The binder covers a mostly helical surface of a HEPN domain-containing protein from Pseudomonadota. The patch is rich in nonpolar side chains, with charged residues among them and a loop at the end of the chain. The binder itself is a 65-residue minibinder with three helices. Every structure and outcome here is a computer prediction, and nothing has been measured.

Target: MADDLLAEKAVVIQRCLERIREKYDNDPAAFLVDQDRQDIAVLNILRACQACIDMGQILIRRRHLGLPKSSRDVFRLLQQAGIIEPDLGANL

Starting binder: MPSPEVRLFRRAFAAVLRELPPSSPSRAQLLEIARRKLRAADGGGPGSPSDKVSHFIELGERSLR

Structure prediction before any mutation:
Amino acid sequence: MADDLLAEKAVVIQRCLERIREKYDNDPAAFLVDQDRQDIAVLNILRACQACIDMGQILIRRRHLGLPKSSRDVFRLLQQAGIIEPDLGANL
Amino acid sequence: MPSPEVRLFRRAFAAVLRELPPSSPSRAQLLEIARRKLRAADGGGPGSPSDKVSHFIELGERSLR
């Protein structure tokens, strides 16, 4: 049950990354002149970032790691709990 | 031993960080366009969509160094 919600967010992320590759990486020249491609890629970048933040918030709630003060604070709490790799978190 | 939910999060987080950092001039251009379009829509304040994207770009740059 709980893993299903995180799995849904992970699937969202994979779909978003696929759409970014489709709209930008496959034809960067078209991206620069096509507002529709730009808008689709931008939306999927935001959705991927937000879904990742959402997953972090779910973990914080489940493990009682505190109350994040902002989306940036989510990752600090996860680093302090050892969920995010120590090397990445050393500078936060 | 590591819980399935933590492994799932770590995999998803790493995937986002690898795909968003400016690894080339072309990708840097994509991410700057994204930041500018979101900032135009939301004003760019703390916690805004454009701020969230900027944060992930910063995190990805740290992980690639």
């Amino acid at each position: 049950m709980a893993d299903d919600l995180l799995a849904e967010k992970a699937v969202v992320i994979q779909r978003c990354l696929e759409r970014i590759r489709e709209k930008y990486d496959n034809d960067p020249a078209a991206f620069l002149v096509d507002q529709d491609r730009q808008d689709i890629a931008v939306l999927n970048i935001l959705r991927a970032c937000q879904a990742c933040i959402d997953m972090g918030q779910i973990l914080i709630r489940r493990r009682h790691l505190g109350l994040p003060k902002s989306s940036r604070d989510v990752f600090r709490l996860l680093q302090q709990a050892g969920i995010i790799e120590p090397d990445l978190g050393a500078n936060l | 031993m590591p819980s399935p939910e933590v492994r799932l999060f770590r995999r998803a987080f790493a995937a986002v960080l690898r795909e968003l950092p400016p690894s080339s001039p072309s990708r840097a251009q994509l991410l700057e366009i994204a930041r500018r379009k979101l900032r135009a829509a939301d004003g760019g304040g703390p916690g805004s969509p454009s701020d969230k994207v900027s944060h992930f770009i910063e995190l990805g740059e740290r992980s690639l160094r």

What happens with S63L? The binder's Ser63 sits in its tail and only grazes target Leu88.

Prediction: The design comes out ahead of the start and becomes the current lead. Leu63 rests against target Pro86 and makes a backbone hydrogen bond with target Leu88. A larger, nonpolar side chain probably helps settle the tail against this loop.

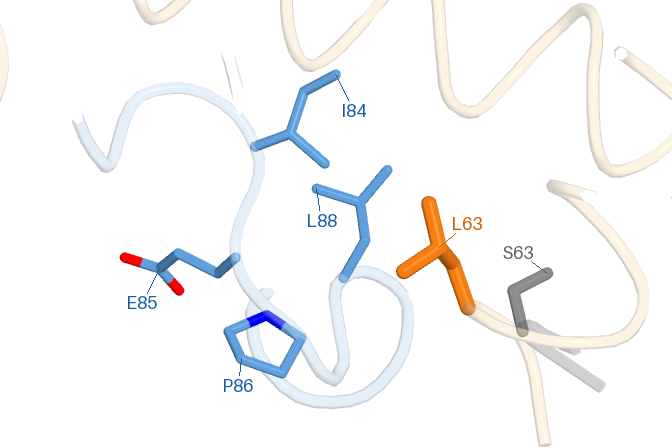
S63L near target Pro86 and Leu88, with the old side chain gray, the new one orange and target residues blue. Each close-up shows one of several predicted models, with close polar atoms joined by dashes; a bond that most other predictions lack is treated as absent in the text.

Next door, binder Leu64 lightly brushes target Gly89. What does L64I do?

Prediction: It finishes level with the current lead and is not kept. Ile64 makes the same faint contact, so moving the side chain's branch seems to matter little here.

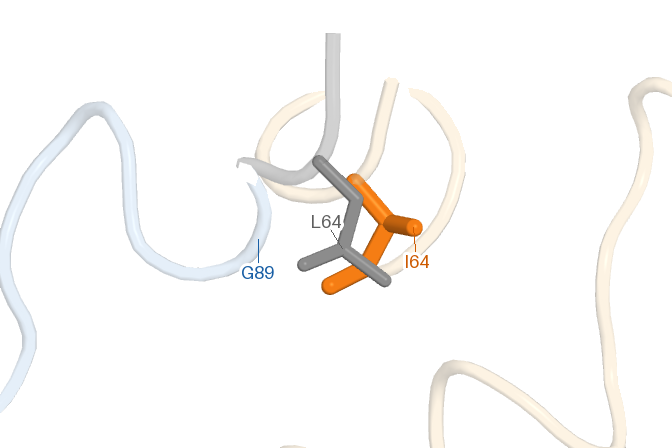
L64I beside target Gly89.

How about Q29H, where the binder's second helix leans on target Leu32?

Prediction: Binding is about as likely, by the model, and the lead stays. Histidine keeps the Leu32 contact, apparently doing glutamine's job.

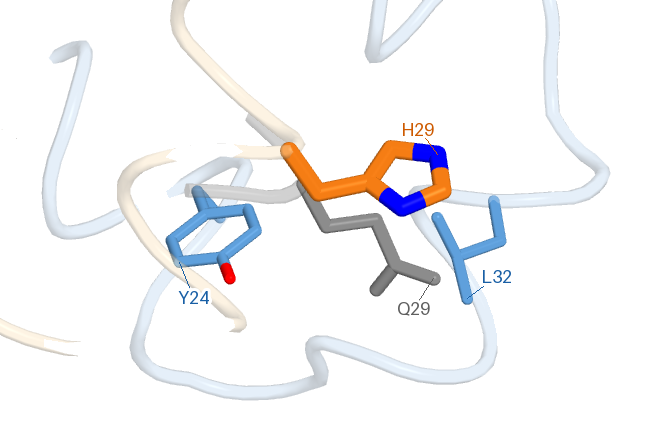
Q29H with target Tyr24 and Leu32.

What comes of E5V+L17A+R18Y in the first helix? Binder Glu5 lies near target Asp3, touches Leu59 and forms salt bridges with Arg62 and Arg63. The binder's Leu17 skims target Leu88, and its Arg18 meets target Leu92.

Prediction: This design falls far behind the current lead. Val5 touches target Asp3 and Leu6, while Ala17 and Tyr18 find no lasting partner. Losing the salt bridges is a plausible cause, though the three replacements cannot be separated.

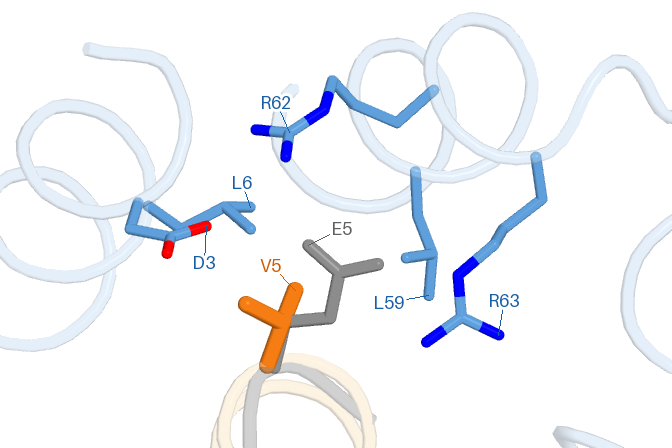
E5V among target Asp3, Leu6, Leu59, Arg62 and Arg63.

Also in the first helix, binder Ala14 sits against target Leu88. Does A14S make a difference?

Prediction: Hardly any, so alanine stays. Serine touches target Leu92 instead, suggesting that either small side chain fits.

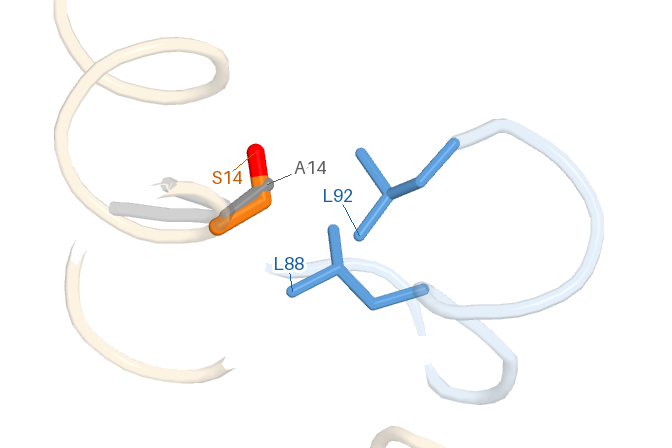
A14S near target Leu88 and Leu92.

What about V6W+L31F+F56V, one replacement in each helix? Binder Val6 touches target Ile83, Leu31 just reaches target Ile45, and Phe56 nestles among target Cys49, Cys52, Ile53 and Phe75.

Prediction: The model rates this design less likely to bind than the current lead. Trp6 keeps target Ile83 and Phe31 presses on target Ile45, but Val56 loses target Cys52 and Ile53. An underfilled hydrophobic pocket may explain the drop, although the other replacements could contribute.

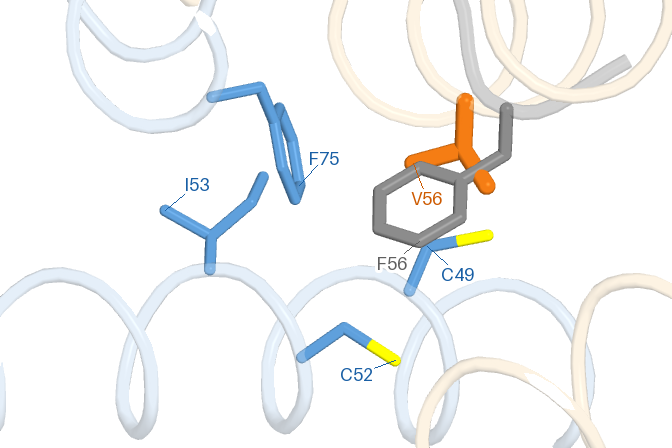
F56V among target Cys49, Cys52, Ile53 and Phe75.

Binder Pro21, in the loop after the first helix, has no persistent contact with the target. What does P21R do?

Prediction: It comes out ahead, and the current lead now carries S63L+P21R. The arginine has no persistent target contact either, so the contacts do not explain the gain.

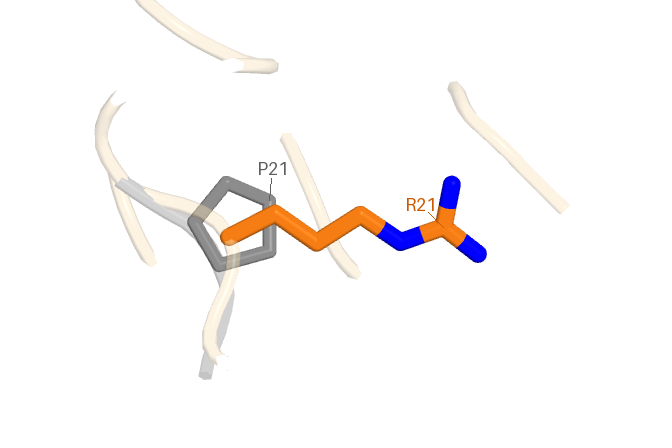
P21R, with no target residue close enough to draw.

How does L64I fare on this background? Binder Leu64 still only brushes target Gly89.

Prediction: The result is essentially a tie, and leucine stays. Ile64 now lies against target Leu88, with no evident benefit.

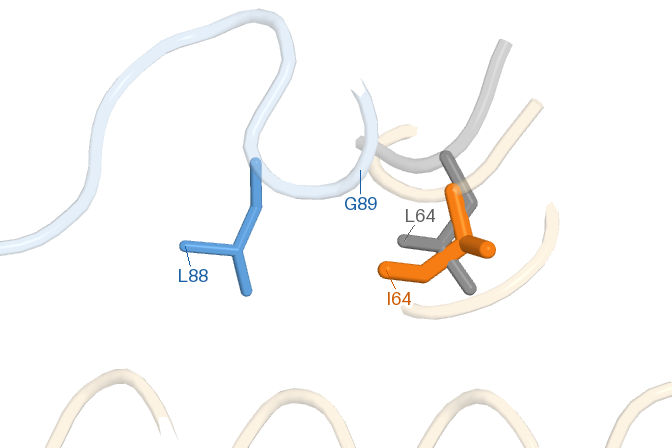
L64I with target Leu88 and Gly89.

Early in the third helix, binder Pro49 rests on target Leu46. What follows from P49F?

Prediction: Little changes, and the lead stands. Phenylalanine meets the same leucine while binder Val53 loses it, so one contact may simply substitute for another.

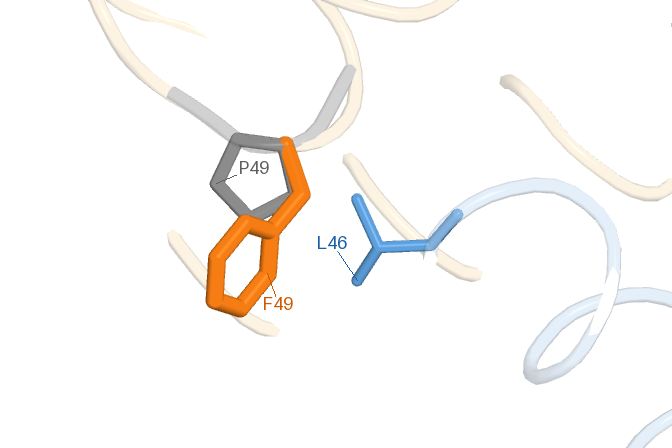
P49F beside target Leu46.

And V6Y+S26Y+P49M? Binder Val6 touches target Ile83 and Pro49 touches target Leu46, while Ser26, in the second helix, lies against target Tyr24 with a backbone hydrogen bond.

Prediction: The design draws level with the current lead and is set aside. Those contacts persist, Tyr6 adds target Leu59 and a hydrogen bond to target Arg63, and Tyr26 reaches target Pro28. Packing lost elsewhere, at target Ile13 and Leu46, may offset the additions.

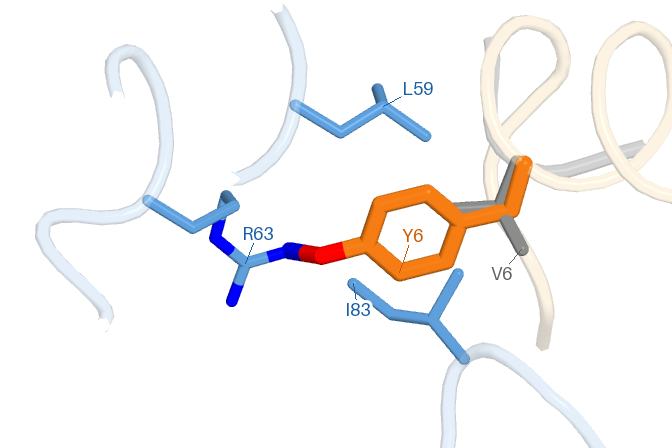
V6Y with target Leu59, Arg63 and Ile83.

What does S54D do at a third-helix position with no regular target partner?

Prediction: It makes no clear difference and is not kept. Asp54 barely reaches target Arg72, probably too loosely for the opposite charges to help.

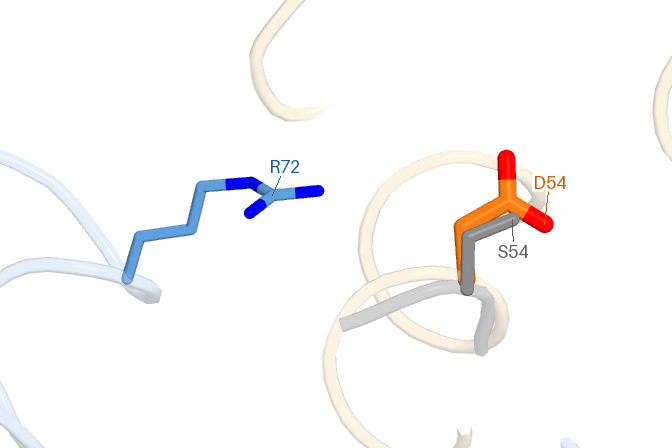
S54D near target Arg72.

Binder Gln29 still leans on target Leu32. How does a positive charge, Q29R, fare there?

Prediction: Neither ahead nor behind, it leaves the lead in place. Arginine touches the same leucine, which offers its charge no partner.

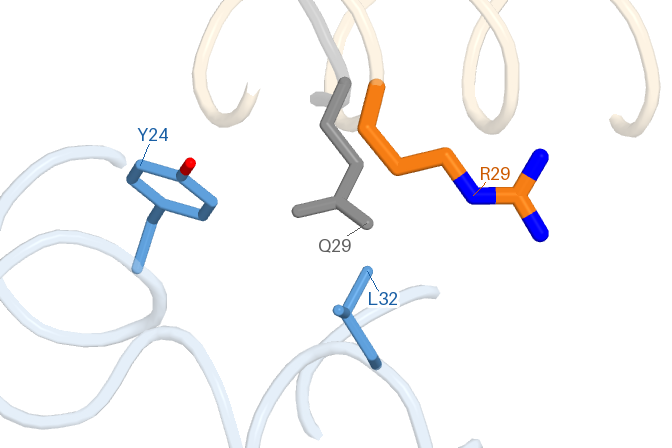
Q29R with target Tyr24 and Leu32.

What happens with R27K+L64I+R65L? In the second helix, binder Arg27 forms a salt bridge with target Asp25. In the tail, Leu64 and Arg65 graze target Gly89 and Asp87, respectively.

Prediction: This design is more likely to bind, by the model, and becomes the current lead. Lys27 trades the salt bridge for packing and a backbone hydrogen bond with target Tyr24. Ile64 touches target Asp87 and makes backbone hydrogen bonds with target Pro86, Leu88 and Gly89, as binder Leu63 gives up its bonds to the latter two. Leu65 settles on target Leu88.

A better-seated tail is a reasonable explanation. L64I alone changed little, so the gain seems to need at least one of the other replacements.

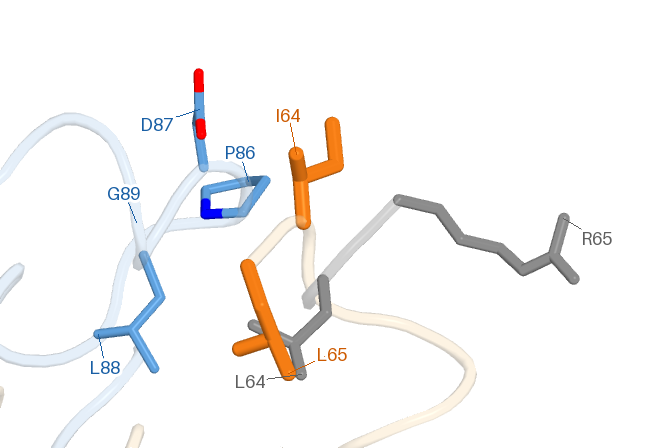
L64I+R65L along target Pro86, Asp87, Leu88 and Gly89.

What about L8I+P49S+I64D? In the first helix, binder Leu8 contacts target Leu6, Ala7, Ala10 and Met55. Binder Pro49 sits on target Leu46, and Ile64 runs along the target loop.

Prediction: The design roughly matches the current lead, which stays. Ile8 retains only target Leu6, Ser49 still meets target Leu46, and Asp64 keeps the backbone bonds while losing target Asp87. The lost packing appears dispensable in this combination.

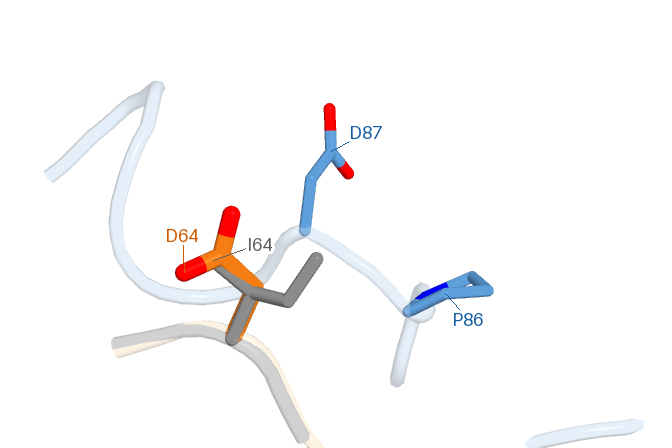
I64D beside target Pro86 and Asp87.

How does S3D+A14F+K27F compare? Near the start of the binder, Ser3 hydrogen-bonds to target Arg63. Ala14 now touches target Leu88 and Leu92, and Lys27 lies against target Tyr24.

Prediction: It comes out behind the current lead. Asp3 gains a salt bridge with target Arg63 and Phe27 holds on to target Tyr24, but Phe14 only skims target Glu85 and Asp87. Binder Arg10 and Phe13 also lose target Leu88. The bulky ring at position 14 may displace the target loop, though no design isolates it.

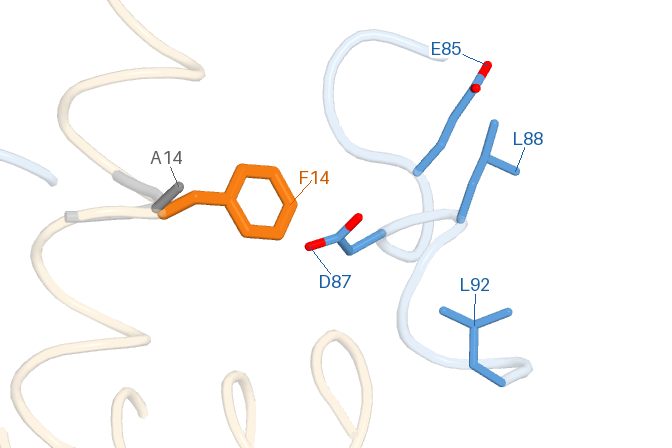
A14F with target Glu85, Asp87, Leu88 and Leu92.

Binder Ile64 touches target Asp87 and bonds to the target loop's backbone. What does I64E do?

Prediction: The two designs are about even, so isoleucine stays. Glutamate preserves those contacts, which suggests that the backbone matters more than the side chain here.

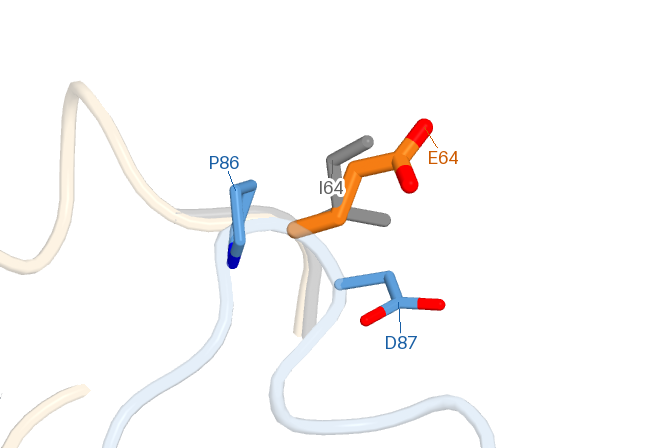
I64E beside target Pro86 and Asp87.

What if Q29D puts a negative charge where binder Gln29 meets target Leu32?

Prediction: Modelled binding is much the same, and the lead holds. Aspartate keeps the contact, as histidine and arginine do, so this position seems indifferent to charge.

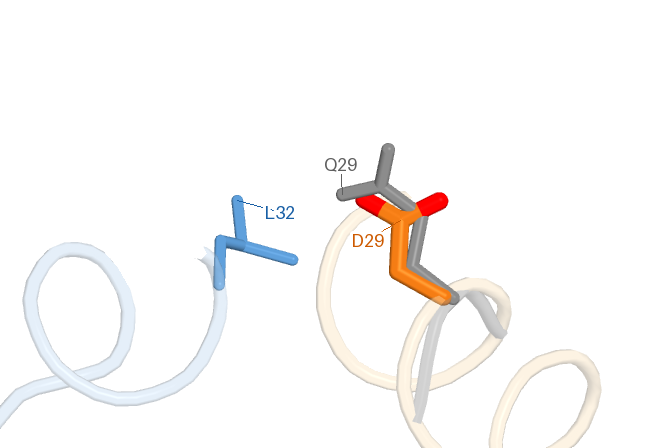
Q29D next to target Leu32.

In the third helix, binder Lys52 hydrogen-bonds to target Gln50 and touches target Ile53 and Ser71. What does the charge reversal K52E bring?

Prediction: It ends level with the current lead and is not kept. Glutamate keeps the same partners, probably because they are uncharged and glutamine can both donate and accept hydrogen bonds.

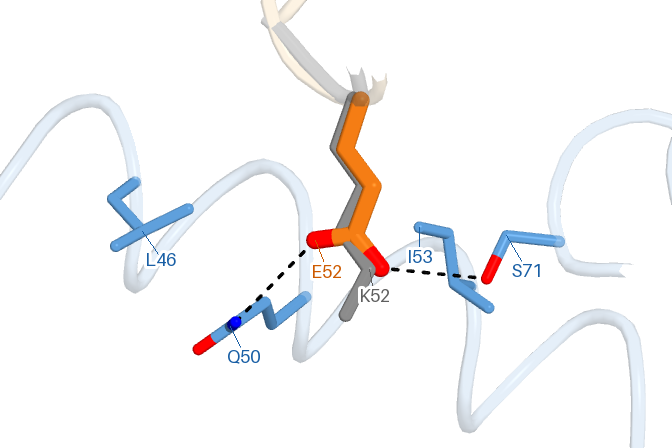
K52E among target Leu46, Gln50, Ile53 and Ser71.

The best design overall carries P21R+R27K+S63L+L64I+R65L. It comes out far ahead of the start in the prediction, with a confidently modelled interface.

Final binder: MPSPEVRLFRRAFAAVLRELRPSSPSKAQLLEIARRKLRAADGGGPGSPSDKVSHFIELGERLIL

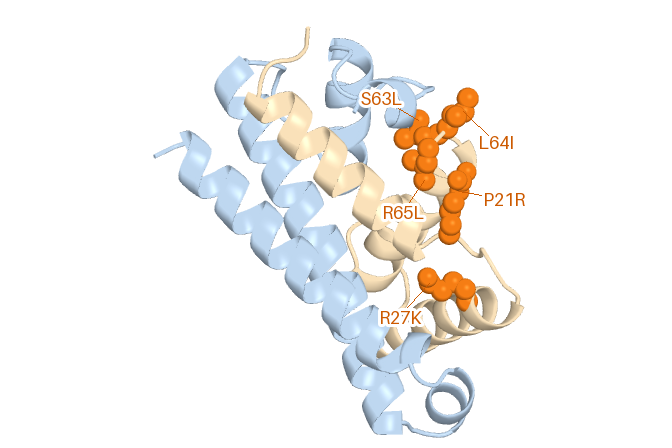
The whole final complex, with the target pale blue, the binder pale orange and side chains that differ from the start as orange spheres.

For this target, the predictions favor a hydrophobic center flanked by complementary charges. Binder Phe9, Phe13 and Phe56 cover the nonpolar surface around target Cys52, Met55, Phe75 and Ile84. Acidic side chains meet the target's arginines, with binder Glu5 at target Arg62 and Arg63, and binder Asp51 and Glu58 at target Arg72. Of these binder residues, only Glu5 and Phe56 are ever replaced, so the case for the others rests on the modelled structure.

The predictions also favor a nonpolar tail, with leucines at binder positions 63 and 65 and the backbone of position 64 paired with the target loop. Arginine at binder position 21 helps for unclear reasons, and lysine at 27 belongs to a favorable combination. Binder positions 29, 49, 52, 54 and 64 tolerate the alternatives tried.

The designs that fall behind suggest avoiding loss of the acid at binder position 5, a small side chain at 56 and a bulky one at 14. Each of those warnings is an inference from replacements made together.